The target is the bacterial heat shock protein HspQ: MKTAKFAIGQVVRHRLFSFRGIIFDVDPQFANTEEWYQSIPAEVRPNKDQPFYHLLAENSETEYIAYVSEQNLLEDDSDEPVRHPQIRDLFDRRPDGHYEPKRQSRH

The starting binder is a nanobody (VHH): QVQLQESGGGLVQAGGSLRLTCALSERPPRGTVVGWFRQPPGKEREFVASLLWSVGSAHYTDSVKGRFTISRDNAENTLYLQMNSLKTEDTAVYYCAATPSGRPFTPASADYWGQGTQVTVSS

Predicted starting complex, target first:
């Protein structure tokens, strides 16, 4: 099992596309369907044998759930708050801008 | 390919309650957003509530907060909408929908839809 580079509550951005998000869960390797995997454009389709992160994600237009390989993520140093409607249910945002998981997670 | 089937609609008096059920044909992948839209008479489909399947966290449109509760049963692959304190403006066809990771949960972008179930709230 590979050690994950990023942690739950960390803000990350995609290295190629203009979106970012907060990590709320991590898979040690690709754990979606083969159909979903094949729907990724071939030129950016990542290796399955690495951590994949579930993000509360945003771009300039909307919010959604993203599923992104470790190789395609970078730390986001912007300090801009992430706007996703489900952040409030899963995290507390501190005055310094960090996101901490709520103690009463339903997992 | 997941299939969605709604049930539990019907006629109810204002102030009453209904529980809508959506059966999913298979366990959705982690990161799937599921939820409910509704289409009131003569209006476009509108968001009601969504739930992030893997963790159970929910989001609601303002007009239903405190009255509606979305939940799921992981073992039964079933989504619920408990509707309390119903009002005549809640009258609509209610649709269950699901969106995999990578797409927003909207009427234009949701991938999987049920057939709809009629909810009629009489005064």
């Amino acid at each position: 099992m590979k050690t994950a580079k990023f942690a739950i509550g960390q803000v990350v951005r995609h290295r190629l596309f203009s979106f970012r998000g907060i990590i709320f869960d991590v898979d040690p390797q690709f754990a979606n369907t083969e159909e979903w995997y094949q729907s990724i454009p071939a030129e950016v389709r990542p290796n399955k044998d690495q951590p994949f992160y579930h993000l509360l994600a945003e771009n300039s237009e909307t919010e959604y759930i993203a599923y992104v390989s470790e190789q395609n993520l970078l730390e986001d140093d912007s300090d801009e708050p992430v706007r996703h409607p489900q952040i409030r249910d899963l995290f507390d945002r501190r005055p310094d801008g960090h996101y901490e998981p709520k103690r009463q997670s339903r997992h | 390919q997941v299939q969605l089937q709604e049930s539990g609609g019907g006629l109810v008096q204002a102030g009453g309650s209904l529980r809508l059920t959506c059966a999913l044909s298979e366990r959705p992948p982690r990161g799937t957003v599921v939820g409910w839209f509704r289409q009131p008479p003569g209006k476009e489909r509108e968001f009601v509530a969504s739930l992030l399947w893997s963790v159970g966290s929910a989001h609601y449109t303002d007009s239903v907060k405190g009255r509606f509760t979305i939940s799921r049963d992981n073992a039964e692959n079933t989504l619920y909408l408990q509707m309390n304190s119903l009002k005549t403006e809640d009258t609509a066809v209610y649709y269950c929908a699901a969106t995999p990771s990578g797409r927003p949960f909207t009427p234009a972008s949701a991938d999987y839809w049920g057939q709809g179930t009629q909810v009629t709230v009489s005064s």

Numbering runs sequentially along each chain, with no antibody scheme. All structures and outcomes here are computed predictions about the interface, not measurements.

The site combines hydrophobic side chains with acidic ones. On the target's strands, F24 and I65 meet binder L52, while D25 and D27 form salt bridges with binder R30 of CDR1. CDR2 also reaches target P85, Q86, D89 and L90. CDR3 lies against target W36 and T62, and its G102 makes a backbone-to-backbone hydrogen bond with target I65. Each mutant is built on the best design so far, called the working design.

## V55Y/S57A/A58S/S101T

The first mutant is V55Y/S57A/A58S/S101T, and predicted affinity improves. In CDR2, Y55 keeps valine's contact with target F24 and adds packing and a hydrogen bond to target D25. A57 retains the backbone bond to target Q86, and S58 turns a marginal contact with target D89 into hydrogen bonding. In CDR3, T101 still holds target W36, but also meets target Y67 and bonds to the target's I65 backbone. The added hydrogen bonds plausibly help, though no swap is isolated. All four carry forward.

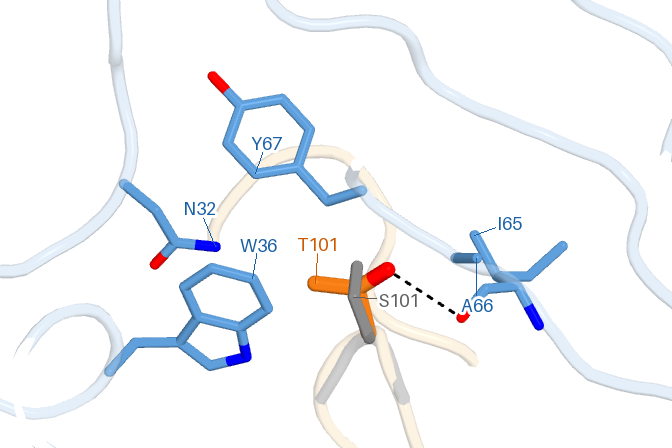
S101T near target W36, I65 and Y67, with the old side chain gray, the new one orange and target residues blue. These views use one predicted model apiece and draw its polar contacts as dashes; the text goes by what most predictions agree on, which may be fewer bonds.

## P29L/R30D/Y55W/R103N

Consider P29L/R30D/Y55W/R103N, which is predicted to bind far worse than the working design. The mutant cannot be placed reliably on the target, so its new contacts are unknown. R30D puts a negative charge where arginine pairs with target D25 and D27, making repulsion a likely contributor. Y55W also removes the tyrosine hydroxyl. The swaps are dropped.

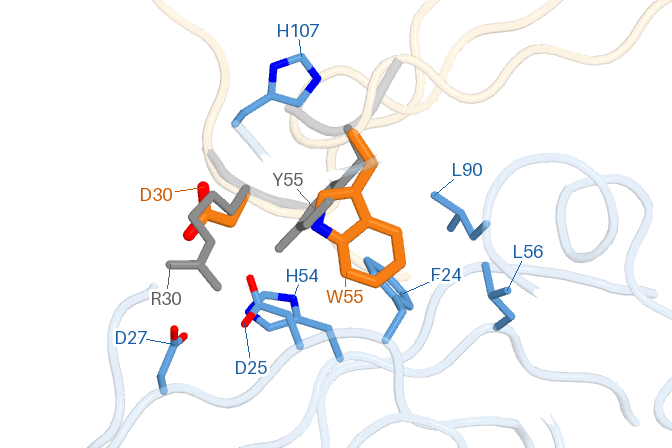
Y55W and R30D, overlaid on the earlier design's pose, near target F24, D25 and D27.

## H59A/R103K

The binder with H59A/R103K is a stronger predicted hit than the working design. A59 rests against target P85 as histidine does, and K103, like arginine, only grazes target Y64 and I65. These unchanged contacts do not explain the gain or show which swap supplies it. Both join the working design.

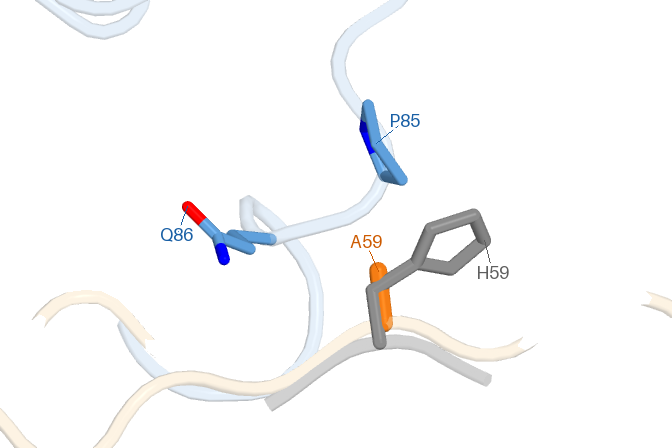
H59A beside target P85 and Q86.

## Y55L/P104W

Against the working design, the predicted outcome for Y55L/P104W is a large loss. No dependable binding geometry emerges. A leucine side chain cannot reproduce tyrosine's hydrogen bond to target D25, and tryptophan replaces a compact, rigid proline lying against target T62 and Y64. Either change could be responsible, and neither is kept.

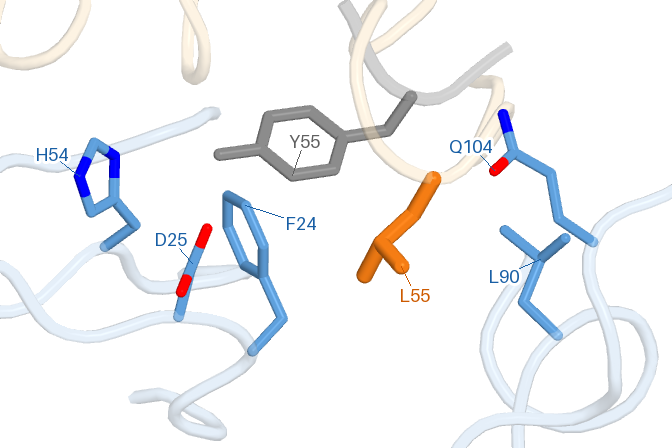
Y55L with target F24, D25, H54 and L90.

## L52I/Y55R/P100Y/P104R

Next is L52I/Y55R/P100Y/P104R, and predicted affinity worsens sharply. The binder's placement is uncertain. In the working design, L52 and Y55 together cover target F24, so changing the branching of one and charging the other may spoil that hydrophobic fit. Losing two prolines could also loosen CDR3. The working design stands.

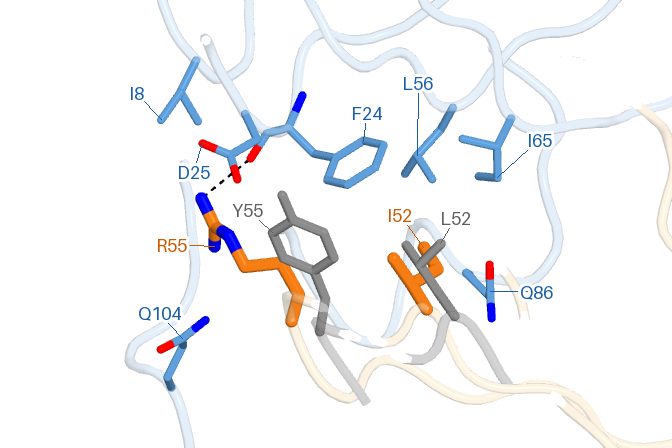
Y55R and L52I near target F24, D25 and I65.

## T101F

Consider T101F, which greatly weakens modelled binding. Phenylalanine keeps contact with target Y67 and finds target N32 and H54, with a backbone hydrogen bond to that asparagine. It gives up threonine's packing and backbone bond with target W36, along with the bond to the target's I65 backbone. Elsewhere, binder R30 gains packing against target D25, while binder P104 loses it against target T62. The large ring appears to shift CDR3 at a cost its new contacts do not repay. T101 stays.

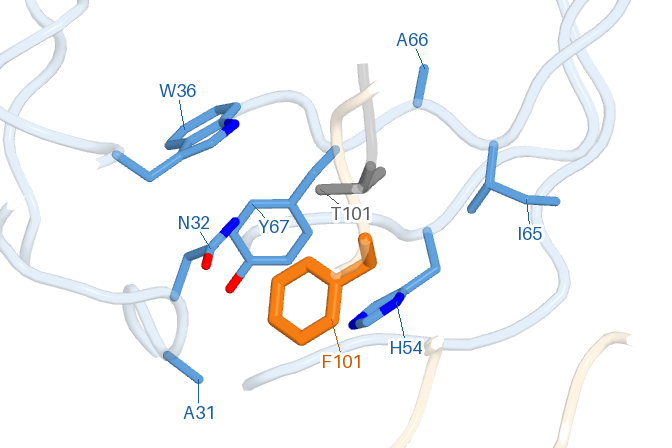
T101F among target N32, W36, H54, I65 and Y67.

## A57E

The binder with A57E is a far weaker predicted hit than the working design. This swap alone leaves it without a well-defined position on the target. A57 nestles against target Q86, D89 and L90, so glutamate probably brings too much bulk, as well as a negative charge next to an aspartate. Alanine is retained.

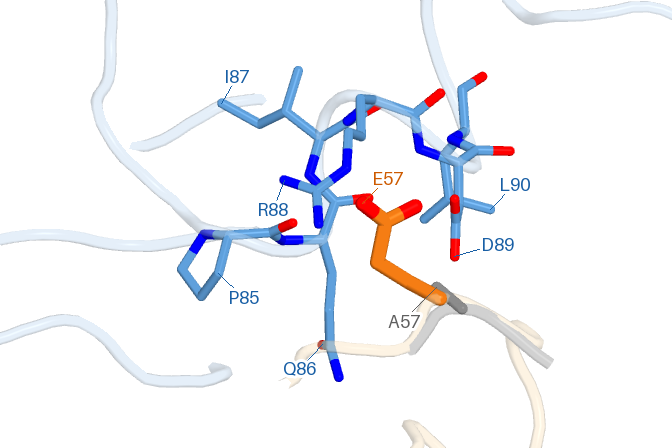
A57E, overlaid on the earlier design's pose, beside target Q86, D89 and L90.

## G31A/S50E/L52V/P104A

The computed binding outcome for G31A/S50E/L52V/P104A, relative to the working design, is a large loss. The complex is too uncertain to read new contacts from. S50E replaces a serine that hydrogen-bonds to target Q86, L52V shortens the side chain reaching target F24 and I65, and P104A removes the ring beside target T62 and Y64. These changes may compound with the added methyl at binder position 31. None carries forward.

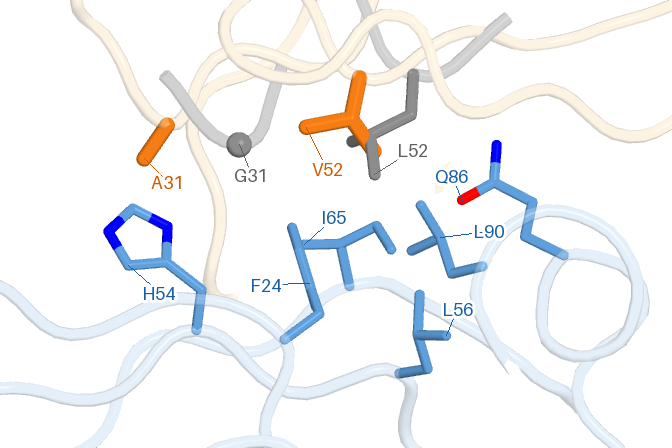
L52V and G31A near target F24, H54, I65 and Q86.

## L51R

With L51R, predicted affinity worsens. Leucine only brushes target Q86, and arginine adds no more than a glancing contact with target H107. The cost seems to fall further along CDR2, where S58 loses a hydrogen bond to target D89 and A59 loses its packing with target P85. This suggests that a residue with little direct contact can still help position the loop. L51 stays.

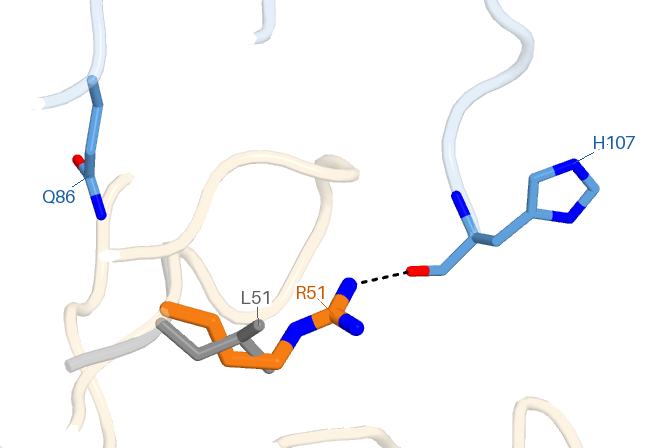
L51R with target Q86 and H107.

## A59W

Consider A59W, which is expected to bind much more weakly. Tryptophan keeps the contact with target P85 and adds one with target R88, so lost contacts do not account for the result. A preference for a small residue at binder position 59 would fit both this mutant and the earlier gain that includes H59A. The swap is dropped.

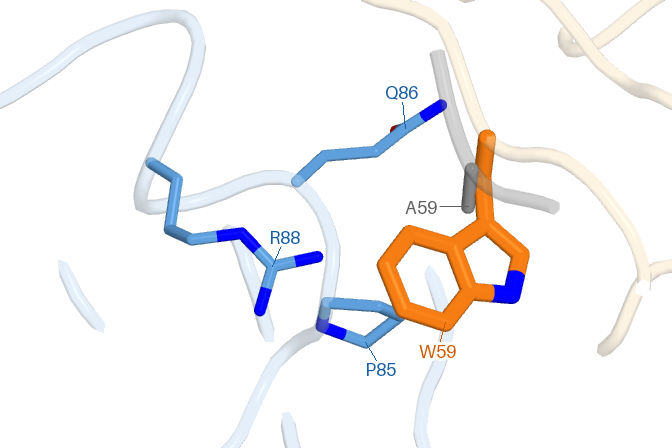
A59W beside target P85, Q86 and R88.

## P29L/G31E/Y55F/S58M

The binder with P29L/G31E/Y55F/S58M is predicted to be a much weaker hit than the working design. It has no trustworthy docked arrangement. Y55F and S58M remove hydroxyls from residues that hydrogen-bond to target D25 and D89, respectively, while G31E brings a carboxylate toward an already acidic site. Each is a plausible liability, but their effects cannot be separated. The working design is unchanged.

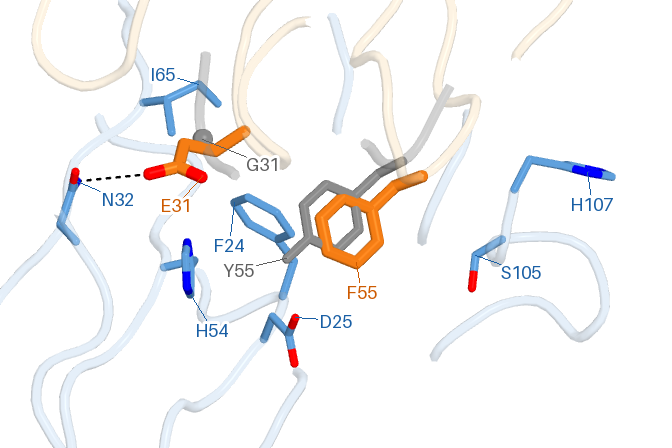
Y55F and G31E near target F24, D25, H54 and I65.

## S58M/P104W

For S58M/P104W, the predicted outcome against the working design is a heavy loss. How the mutant sits on the target is unresolved. Methionine lacks serine's hydroxyl for target D89, and tryptophan may crowd target T62 and Y64. Both swaps appear in earlier losing mutants, but never alone, so the blame remains open. Neither is adopted.

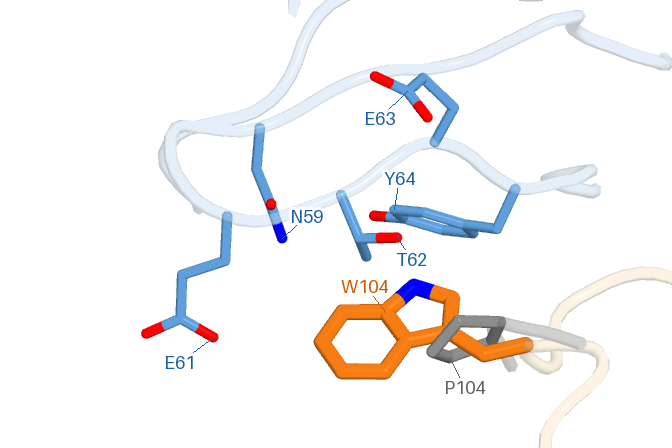
P104W beside target T62, E63 and Y64.

## P29Q/G102K

The next mutant is P29Q/G102K, and computed affinity falls steeply. No reliable complex is found. Binder P29 has only faint contact with target N32 and T33, whereas G102 pairs its backbone with that of target I65. Glycine permits a close approach and unusual backbone angles, which makes G102K the likelier cause, though it is not tested separately. Both are discarded.

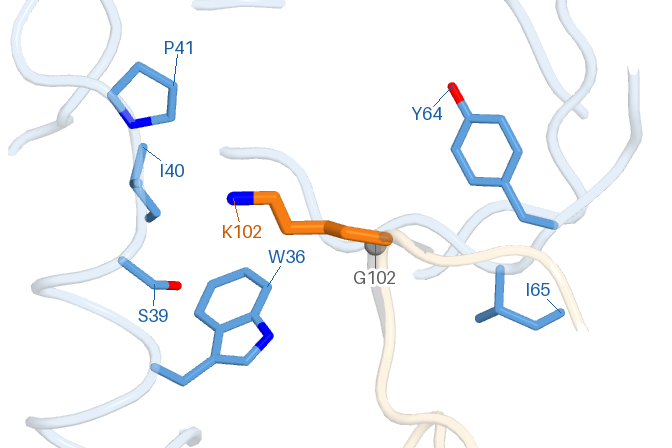
G102K near target W36, Y64 and I65.

## R30Y/S50A/Y55W/A57F

Consider R30Y/S50A/Y55W/A57F, which makes predicted binding far worse. Its orientation on the target is unclear. The swaps remove the charge that pairs with target D25 and D27, the hydroxyl that bonds to target Q86, and the tyrosine over target F24. They also put a large ring where alanine fits against target L90. Lost polar contacts and crowding may both contribute, and nothing is kept.

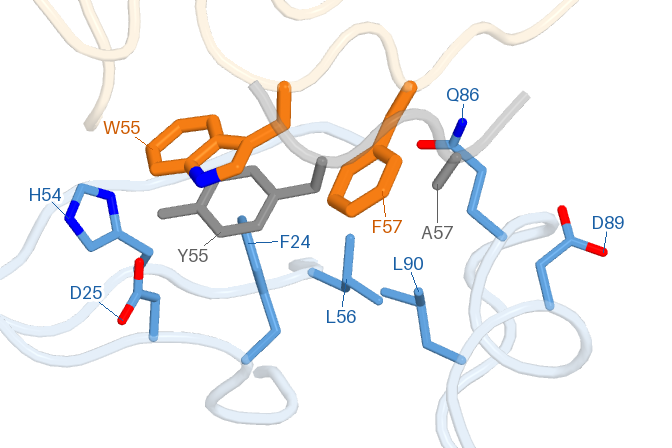
A57F and Y55W with target F24, D25, Q86, D89 and L90.

## V34I/A57S/A59H/P104F

The binder with V34I/A57S/A59H/P104F is modelled as a far weaker hit than the working design. Its contacts cannot be assigned with confidence. S57 and H59 restore starting residues that are compatible with a bound structure, so suspicion leans toward the other swaps. P104F adds bulk beside target T62 and Y64, while V34 has no consistent target contact and would presumably act through the nanobody's fold. The working design stands.

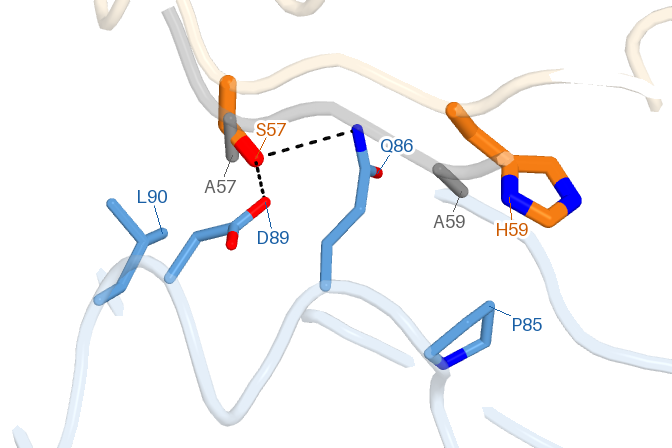
A57S and A59H near target P85, Q86, D89 and L90.

## G31A

The predicted binding outcome for G31A, compared with the working design, is a loss. Glycine lightly touches target H54 and I65, and alanine does the same while also skimming target F24. The contacts offer no clear explanation, although CDR1 may need glycine's backbone freedom here. G31 stays.

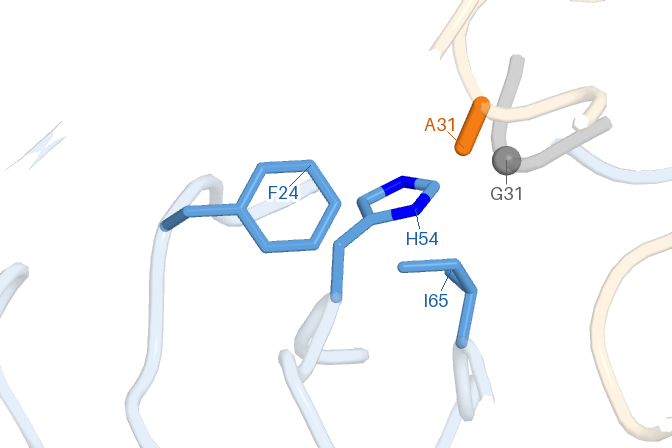
G31A beside target F24, H54 and I65.

## G56N

With G56N, predicted affinity improves. Asparagine, like glycine, makes only marginal contact with target D89, and binder T101 loses its packing against target Y67. The contacts therefore do not explain the gain, and an effect on the shape of CDR2 is only a possibility. N56 enters the working design.

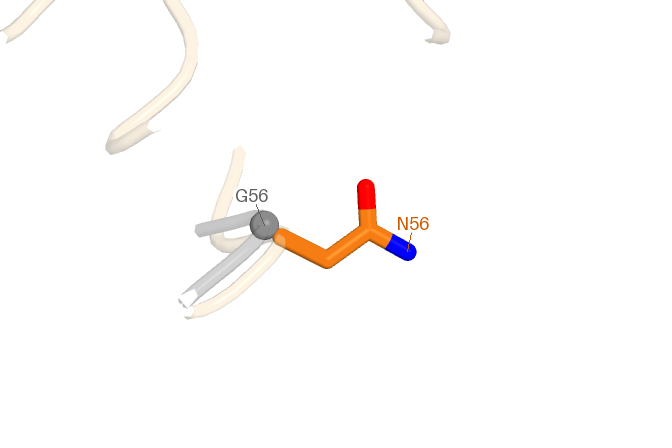
G56N, with no target residue near enough to be drawn.

## R30H/L51F/K103M/P104L

Consider R30H/L51F/K103M/P104L, which sharply lowers expected affinity. The mutant has no convincing placement. Histidine is shorter than arginine and mostly neutral, so it is unlikely to sustain the salt bridges to target D25 and D27. The mutant also replaces the proline against target T62 and alters binder L51, already seen to be sensitive. No single cause can be assigned, and the swaps are dropped.

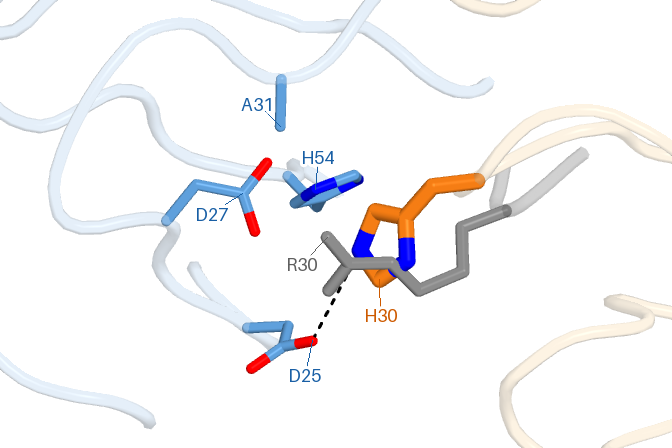
R30H with target D25, D27, A31 and H54.

## The resulting design

The best design overall carries V55Y/G56N/S57A/A58S/H59A/S101T/R103K. It is predicted to bind far better than the starting nanobody, and its interface is modelled with confidence.

Its sequence is: QVQLQESGGGLVQAGGSLRLTCALSERPPRGTVVGWFRQPPGKEREFVASLLWSYNASAYTDSVKGRFTISRDNAENTLYLQMNSLKTEDTAVYYCAATPTGKPFTPASADYWGQGTQVTVSS

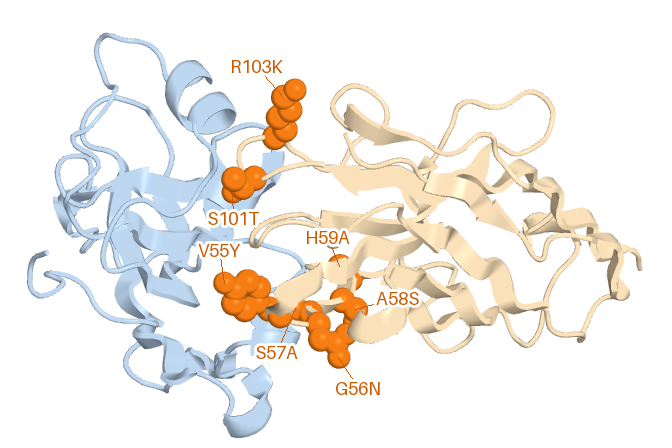
The whole final complex, with the target pale blue, the binder pale orange and side chains that differ from the start as orange spheres.

## What HspQ wants from a binder

The predictions favor a binder that covers target F24 and I65 while offering positive charge or hydrogen-bond donors to the site's aspartates. Binder R30 pairs with target D25 and D27, and binder L52 supplies hydrophobic cover. Binder Y55 does both jobs, with a ring for target F24 and a hydrogen bond for target D25. The case for these three rests on their contacts and on combined swaps.

Around that center, the predictions favor small residues that let the backbone come close. In CDR2, S50 and the A57 backbone bond to target Q86, S58 bonds to target D89, and A59 meets target P85. Asparagine is preferred to glycine at binder position 56, for reasons the contacts leave open. In CDR3, T101 engages target W36, both T101 and G102 bond to the target's I65 backbone, and P104 rests against target T62.

Single swaps argue most directly against large aromatics at binder positions 59 and 101, glutamate at 57, arginine at 51 and alanine at 31. Every mutant that replaces binder R30, L52, G102 or P104 is also predicted to bind far worse, though always alongside other changes. Overall, the predictions favor preserving the salt bridges and backbone hydrogen bonds over adding bulk to reach more of the target.